Researcher: The target is copper resistance protein NlpE from Mesonia: MKIKILGSILVLFNLLSCNPTSIDYVGVYEGKLPCDGCDEVETKLTLKEDEAYMLYEIYKSSNGNEIKRITGNFEWTDTQDVLVIQQVEALPIYFKIEENRVIQLDPQGKSYSNEQDYILTKIEE

The starting nanobody, numbered sequentially rather than by an antibody scheme, is: QLQLVESGGGLVQAGGSMRLSCAASRNIPLVYMGWHRQAPGKQRELVAKIFYGEITYADSVKGRFTISRDNTKNTVYLQMNSLKVEDTAVYYCAAATERSHRPYWGQGTQVTVSS

Predicted structure:
């Protein structure tokens, strides 16, 4: 007779390794992010409880603006309070969650040297 | 602006070989260089990539395709051997810097494998 408790424990350990943050991350975050190949990206990130997101971007350049809107589900990473947006045709986007802001990380999930330039601030409704 | 120029596509018989090249217009550090393809009626898919020096292949091309890059020419290559009809697609080069918000894409080059 096999006791299924070991299988359940393995499933629970996998679920625990994907634990969500304790920070109230739900909301809308805005800021201007650096861009290689444009002047800046005006960015609006909406995060929801069900791990849904909306990312609204305005790429500013002297030749005109380009608008992109992306929706989907983000994933929590193994790094505390860090989420990732996986994309089929683009690099992964990492955000570190803090109390009233998110910080965009590089495509490997590490901080940029000029971290202050990558802050999106949570807006009040 | 970074521009990517692909070359080397065309018609080849099954079992044959073909080499694609993609040259970047600026000599800047690229953390991502890769090849994607889109067959008629299918979604675009990853073929091979170099990401922070680590190489990844799609399962369908492992052992047949080889990605490489020449940093002195800011160029990425795709050597395609043992080609199959199923490899028929438009092949797109993609590249990104560490601060690219989105990758740059080439215009695509057609690869047609005839039986």
């Amino acid at each position: 007779m096999k006791i299924k408790i070991l299988g359940s424990i393995l499933v629970l350990f996998n679920l625990l390794s994907c634990n969500p943050t304790s920070i109230d991350y739900v909301g809308v975050y805005e800021g201007k992010l650096p861009c290689d190949g444009c002047d800046e990206v005006e960015t609006k990130l909406t995060l929801k409880e069900d791990e849904a997101y909306m990312l609204y971007e305005i790429y500013k350049s002297s030749n005109g603006n380009e608008i992109k809107r992306i929706t989907g589900n983000f994933e929590w990473t193994d790094t505390q309070d860090v989420l990732v947006i996986q994309q089929v045709e683009a690099l992964p986007i990492y955000f570190k969650i803090e109390e009233n802001r998110v910080i965009q990380l590089d495509p490997q999930g590490k901080s940029y040297s000029n971290e202050q330039d990558y802050i999106l601030t949570k807006i009040e409704e | 602006q970074l521009q990517l120029v692909e070359s080397g596509g065309g018609l080849v018989q099954a079992g044959g070989s073909m080499r694609l090249s993609c040259a970047a217009s600026r000599n800047i550090p690229l953390v991502y260089m890769g090849w994607h393809r889109q067959a008629p009626g299918k979604q675009r898919e990853l073929v091979a990539k170099i990401f922070y020096g680590e190489i990844t292949y799609a399962d369908s091309v492992k052992g047949r395709f080889t990605i490489s890059r020449d940093n002195t020419k800011n160029t990425v290559y795709l050597q395609m051997n043992s080609l199959k009809v199923e490899d028929t697609a438009v092949y797109y080069c993609a590249a990104a810097t560490e601060r690219s918000h989105r990758p740059y894409w080439g215009q695509g080059t057609q690869v047609t494998v005839s039986s």

Modeller: All structures and binding effects here are computed, and would need experiments to confirm them.

Researcher: The binder's Tyr52, in CDR2, rests against target Gln108, and its Arg99, in CDR3, against target Asp36. Is Tyr52Trp with Arg99Lys a stronger binder, a weaker one, or unchanged?

Modeller: A weaker binder, by prediction. Trp52 still meets Gln108, but Lys99 only grazes Asp36, and binder Arg102 leaves target Lys68. Either mutation could be responsible.

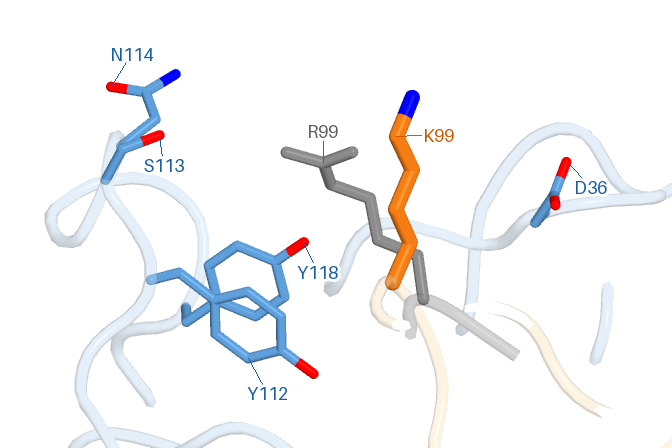
Arg99Lys near target Asp36, Tyr112 and Tyr118, with the old side chain gray, the new one orange and target residues blue. Throughout, dashed lines are the polar contacts of just the one model drawn; a bond that most other predictions lack is treated as absent in the text.

Researcher: Binder His101, in CDR3, hydrogen-bonds to target Glu57 and Tyr59. Might His101Tyr bind more poorly?

Modeller: No, predicted binding is similar. Tyrosine keeps the Glu57 bond and reaches target Leu91 and Ile93, perhaps offsetting the loss of the Tyr59 bond and of binder Arg44's salt bridge to target Glu89. The starting design remains the parent sequence.

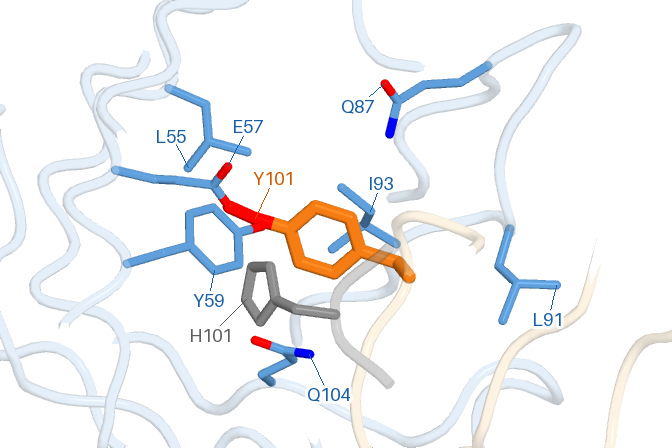
His101Tyr among target Glu57, Tyr59, Leu91 and Ile93.

Researcher: Would you expect His101Asp, replacing that same partner of Glu57 and Tyr59, to loosen the hold?

Modeller: Yes, the modelled hold loosens greatly, and no reliable pose emerges. A short acidic side chain probably repels target Glu57.

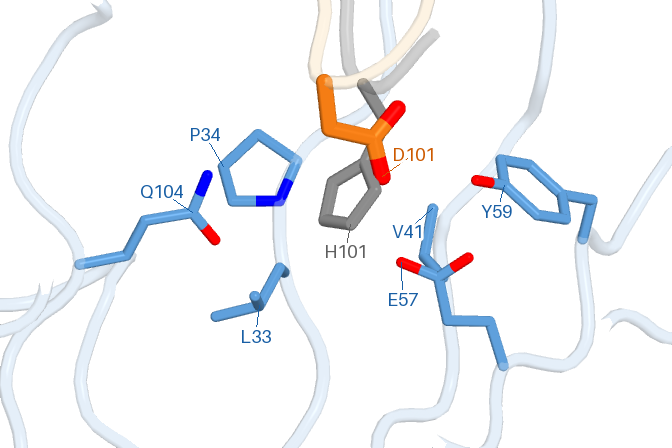
His101Asp laid onto the parent's pose, near target Glu57 and Tyr59.

Researcher: In CDR3, Ser100 skims target Asp36, while Arg102 lies against target Lys68 and Ile70. Does Ser100Asn with Arg102Gly reduce affinity?

Modeller: No, predicted affinity increases, and this becomes the parent sequence. Asn100 nestles against Asp36 and hydrogen-bonds to its backbone, while Gly102 just brushes target Ala90. Binder Arg99 gains a backbone hydrogen bond to Asp36, though binder Tyr104 loses its bond there. Better anchoring may help, as may removing a positive charge beside Lys68; this round cannot separate them.

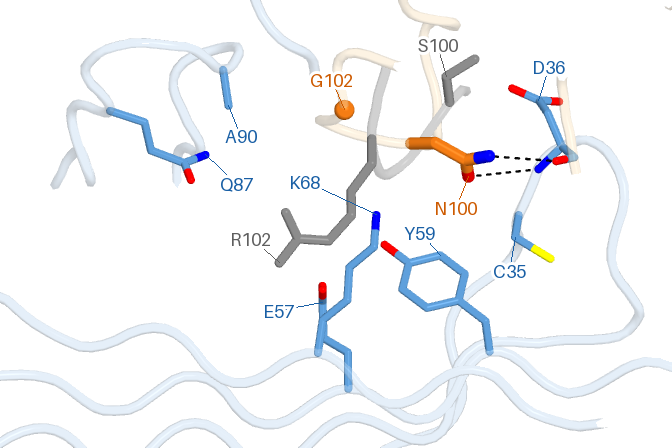
Ser100Asn and Arg102Gly with target Asp36, Lys68 and Ala90.

Researcher: Binder Glu98 touches target Tyr112, bonding to it through the backbone, but sits near the like-charged target Asp106. Gly102 hardly reaches Ala90. Does Glu98Ile with Gly102Trp make the binder stick better?

Modeller: No, computed binding is far worse, with no trustworthy pose. Tryptophan may crowd the loop, or isoleucine may disturb its fit against Tyr112.

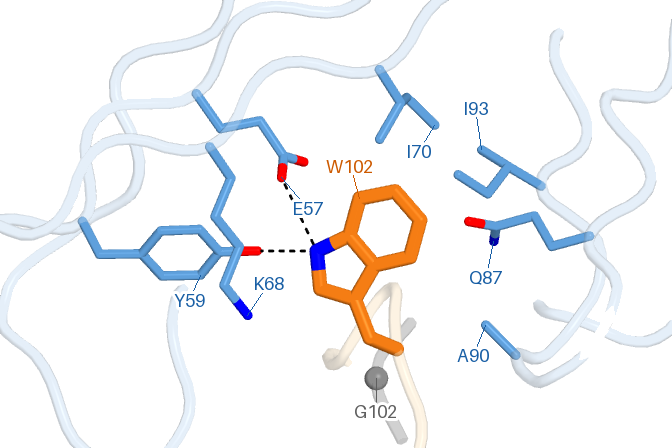
Gly102Trp near target Lys68, Ile70 and Ala90.

Researcher: Binder His101 now touches target Ile93 and shares a backbone hydrogen bond with target Leu91, while Gly102 skims Ala90. Evaluate His101Pro with Gly102Lys.

Modeller: Predicted affinity decreases. Pro101 keeps both contacts and Lys102 forms a salt bridge with target Glu66, but binder Asn100 lets go of target Asp36. That loss may outweigh the new charge pair.

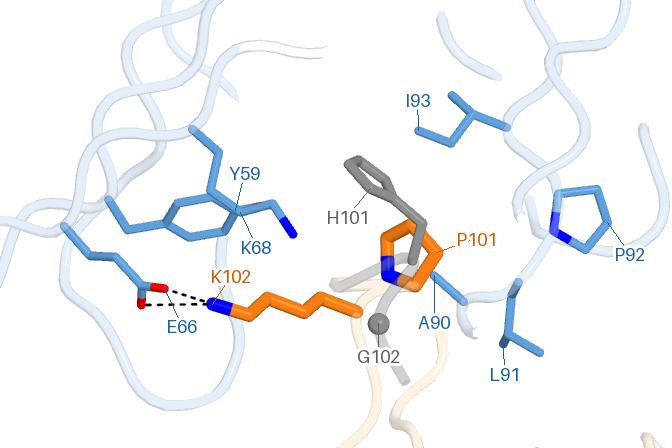
His101Pro and Gly102Lys with target Glu66, Leu91 and Ile93.

Researcher: Binder Arg99 touches target Cys35, forms a salt bridge with Asp36 and hydrogen-bonds to Tyr118; binder Asn100 holds Asp36's backbone. Sort Arg99Leu with Asn100Gln: stronger, weaker or no change?

Modeller: Weaker in the prediction, and the pose shifts. Leu99 touches the same three residues without those bonds, and Gln100 leaves Asp36. Nonpolar contact seems a poor substitute for the polar network.

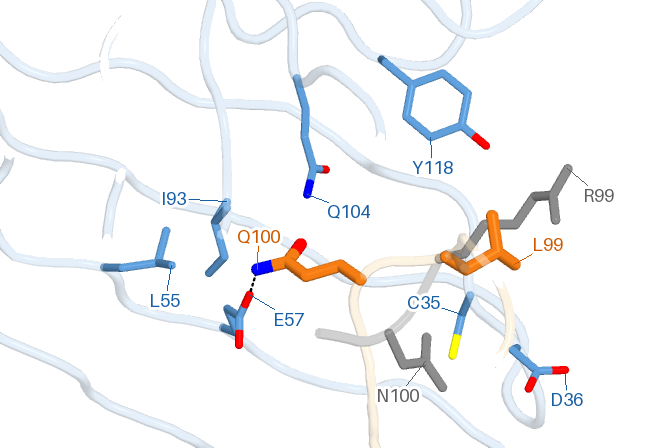
Arg99Leu and Asn100Gln with target Cys35, Asp36, Gln104 and Tyr118.

Researcher: Binder Tyr52 leans on target Gln108. Might Tyr52Gln bind more poorly?

Modeller: Yes, much poorer binding is expected, and the binder cannot be placed with confidence. This target loop probably favors a broad ring over a flexible amide.

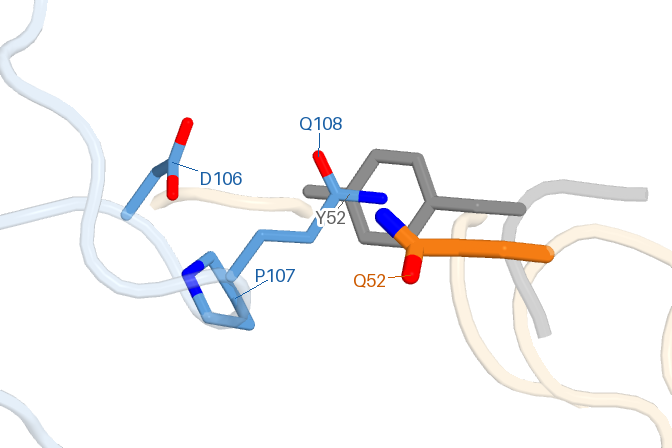
Tyr52Gln beside target Asp106, Pro107 and Gln108.

Researcher: Would you expect Arg99Lys alone to loosen the hold, given arginine's contacts with target Cys35, Asp36 and Tyr118?

Modeller: No, the modelled hold is about unchanged. Lysine loses the Tyr118 bond but keeps the salt bridge and backbone bond to Asp36, suggesting that positive charge matters most. The parent sequence keeps arginine.

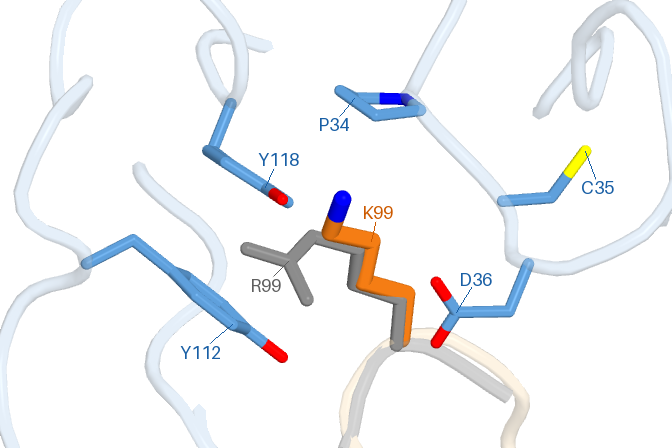
Arg99Lys with target Pro34, Cys35, Asp36 and Tyr118.

Researcher: Tyr52Arg with Arg99Ile replaces the ring on target Gln108 and the charge paired with target Asp36. Does that reduce affinity?

Modeller: Yes, predicted affinity falls sharply, leaving no dependable pose. Isoleucine cannot form a salt bridge and arginine has no ring; either loss might matter.

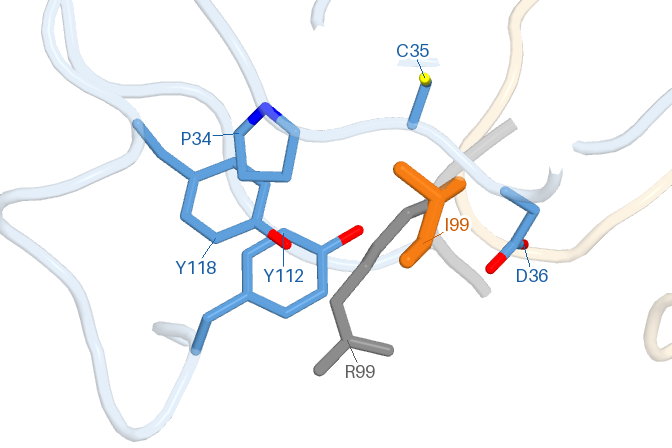
Arg99Ile near target Cys35, Asp36 and Tyr118.

Researcher: Binder Phe51, in CDR2, sits against target Leu91, Pro107 and Gln108. Does Phe51Trp make it stick better?

Modeller: No, computed binding is much worse, and the placement is uncertain. The larger ring may not fit between these target loops.

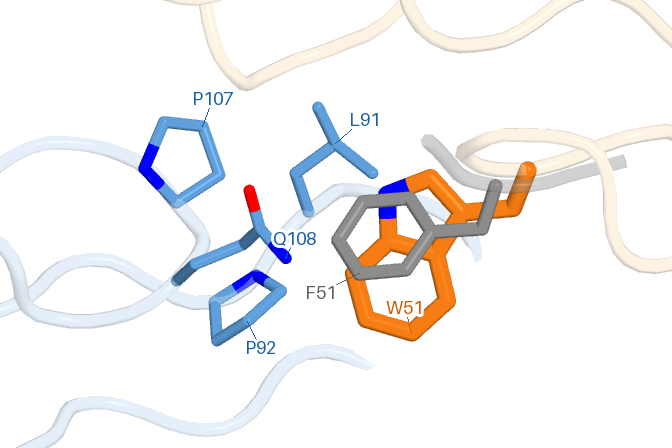
Phe51Trp among target Leu91, Pro107 and Gln108.

Researcher: Binder Arg26, in CDR1, only grazes target Gly37. Evaluate the effect of Arg26Gln on affinity.

Modeller: No discernible effect is predicted. Gln26 makes no consistent contact, so the position looks peripheral. The mutation is not carried forward.

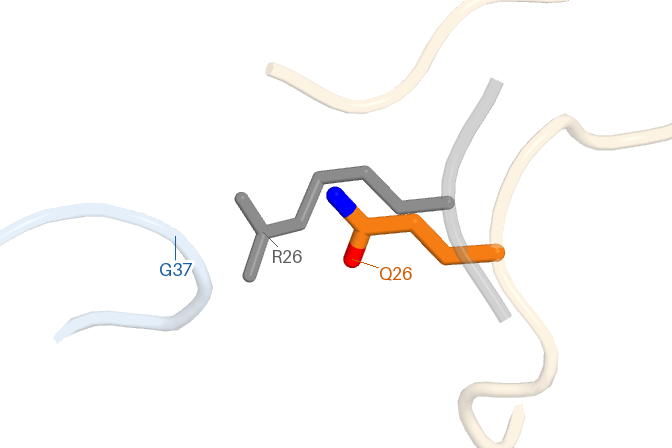
Arg26Gln with target Gly37.

Researcher: Binder Phe51 spans target Leu91, Pro107 and Gln108, and binder Tyr52 also meets Gln108. Is Phe51Met with Tyr52Phe stronger, weaker or unchanged?

Modeller: Far weaker, by prediction. Met51 reaches only Leu91, although Phe52 covers Pro107 and Gln108, and CDR3 loses contacts at target Cys35 and Asp36. The missing ring at 51 or the missing hydroxyl at 52 could be the cause.

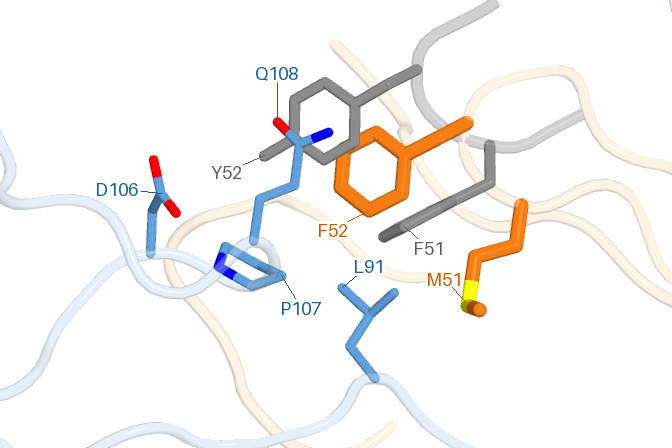
Phe51Met and Tyr52Phe with target Leu91, Pro107 and Gln108.

Researcher: Binder Tyr32, in CDR1, rests on target Leu91, and binder Arg99 pairs with target Asp36. Might Tyr32Arg with Arg99Asp bind more poorly?

Modeller: Yes, far poorer binding is expected, without a credible pose. Both mutations plausibly hurt: one puts a charge against leucine, the other an acid beside an acid.

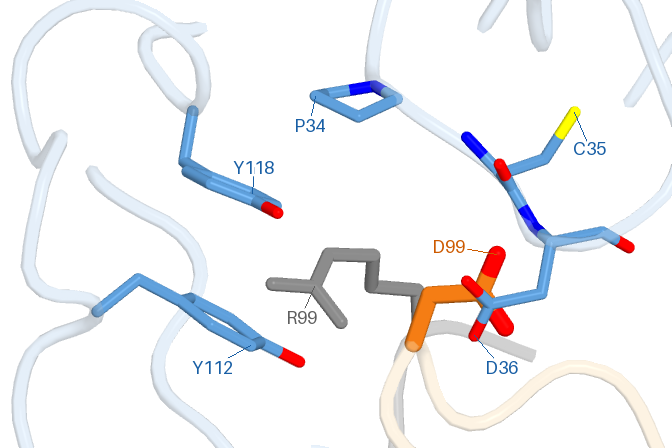
Arg99Asp laid onto the parent's pose, near target Asp36 and Tyr118.

Researcher: Binder Pro103, in CDR3, contacts target Glu89 and Ala90. Would you expect Pro103Leu to loosen the hold?

Modeller: No, the modelled hold tightens greatly, making this the parent sequence. Leu103 keeps both contacts and adds target Leu91. Binder Glu98 switches its backbone bond from target Tyr112 to Asp36, and binder His101 trades its Leu91 backbone bond for a hydrogen bond to target Gln104. Leucine probably fills out the hydrophobic cluster, and removing proline may let the loop settle.

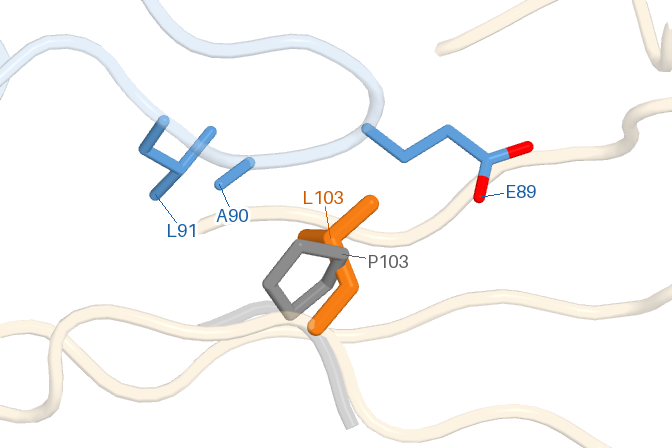
Pro103Leu with target Glu89, Ala90 and Leu91.

Researcher: Binder Tyr32 touches target Leu91, while binder Glu98 bonds to target Asp36 and lies against Pro107 and Tyr112. Does Tyr32Pro with Glu98Asp reduce affinity?

Modeller: Yes, predicted affinity drops steeply, and no clear pose remains. Proline may distort CDR1 and uncover Leu91, while aspartate may be too short for glutamate's contacts.

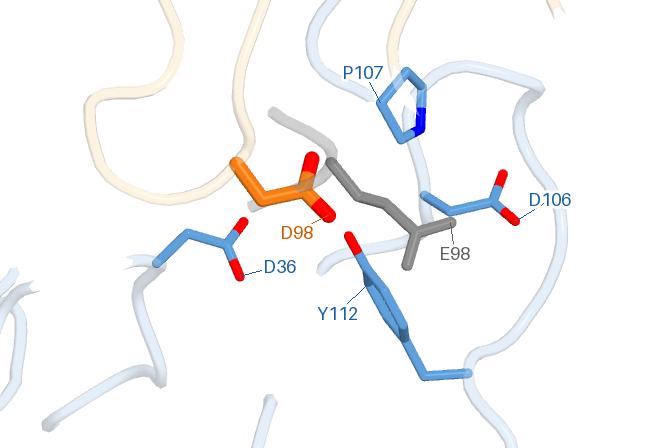
Glu98Asp laid onto the parent's pose, near target Asp36, Asp106, Pro107 and Tyr112.

Researcher: Binder Val31, in CDR1, makes only glancing contact with target Leu91. Does Val31Tyr make it stick better?

Modeller: No, computed binding is far worse. Tyr31 finds no steady partner on the target, and the contacts do not explain so large a loss.

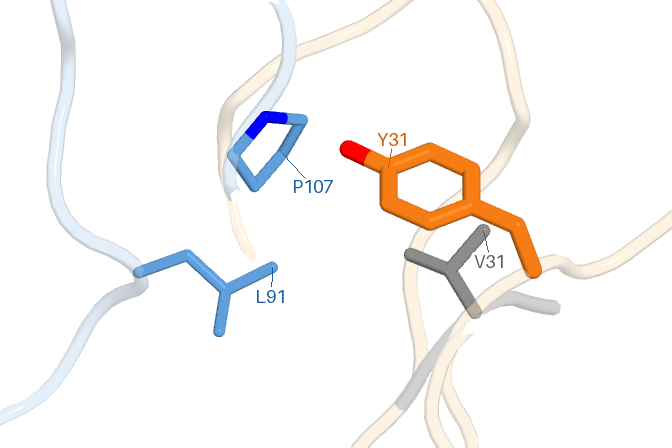
Val31Tyr with target Leu91 and Pro107.

Researcher: Binder Asn100 fits against target Asp36 and Tyr59, hydrogen-bonding to the former's backbone. Evaluate Asn100Trp.

Modeller: Predicted affinity decreases greatly. Trp100 retains only Tyr59, and binder Glu98 and Arg99 also lose their backbone bonds to Asp36. The bulky ring seems to disrupt the surrounding network.

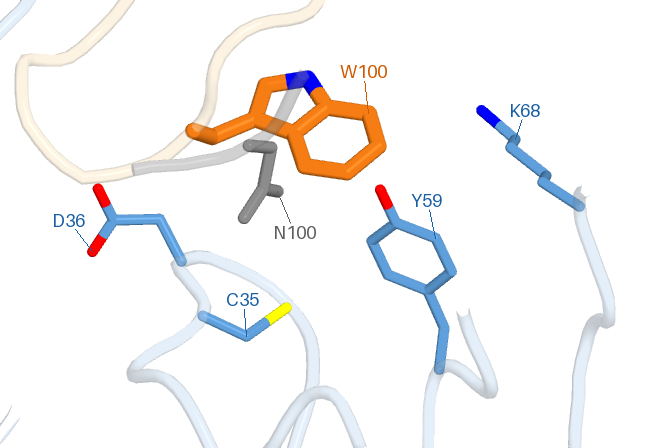
Asn100Trp with target Cys35, Asp36 and Tyr59.

Researcher: Binder His101 hydrogen-bonds to target Glu57 and Gln104, has a backbone bond to Tyr59 and touches Ile93. Sort His101Lys: stronger, weaker or no change?

Modeller: Much weaker, by prediction. Lys101 forms a salt bridge with Glu57 and keeps Gln104 and Ile93, but the Tyr59 bond goes. Binder Glu98 also loses its bond to target Asp36, and binder Leu103 leaves target Ala90. A ring may seat the loop better than a flexible charged chain.

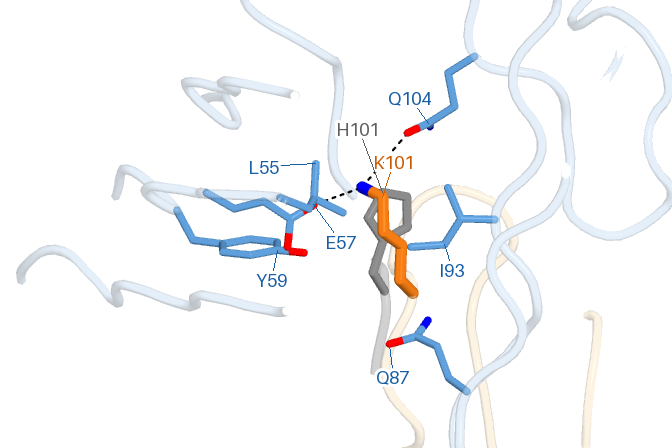
His101Lys among target Glu57, Tyr59, Ile93 and Gln104.

Researcher: Which design comes out best overall?

Modeller: The one carrying Ser100Asn, Arg102Gly and Pro103Leu, which has a confidently modelled interface and is predicted to bind far better than the start: QLQLVESGGGLVQAGGSMRLSCAASRNIPLVYMGWHRQAPGKQRELVAKIFYGEITYADSVKGRFTISRDNTKNTVYLQMNSLKVEDTAVYYCAAATERNHGLYWGQGTQVTVSS

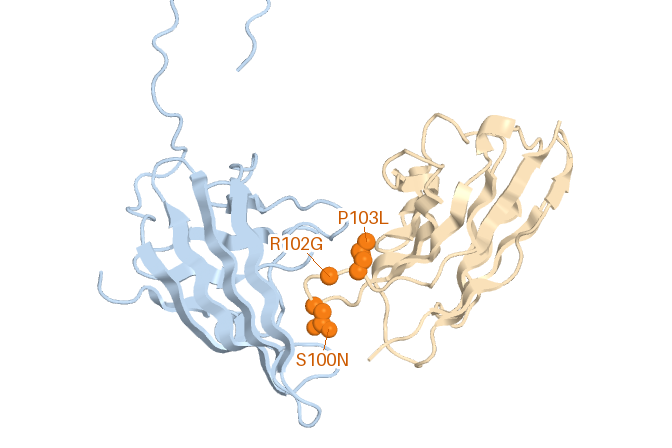
The final complex, with the target pale blue, the binder pale orange and side chains that differ from the start as orange spheres.

Researcher: What does this target want from a binder?

Modeller: The predictions favor a polar grip on target Asp36 by binder residues 97 to 100, with arginine or lysine at 99 and a compact hydrogen-bonding asparagine at 100. At binder position 101, facing the target strand that carries Glu57 and Tyr59, they favor a ring that can hydrogen-bond: histidine, or tyrosine in the starting design. Glycine appears to suit 102, though its contribution is never isolated.

They also favor snug hydrophobic cover for target Leu91, from binder Tyr32, Phe51, Ala96 and Leu103, with binder Tyr52 against target Pro107 and Gln108. Framework Arg44 and Trp105 meet target Glu89, but remain untested.

They argue against bulkier rings at binder positions 31, 51 and 100, glutamine at 52, and aspartate or lysine at 101. A new salt bridge is not expected to help if it costs CDR3 its hydrogen bonds to Asp36.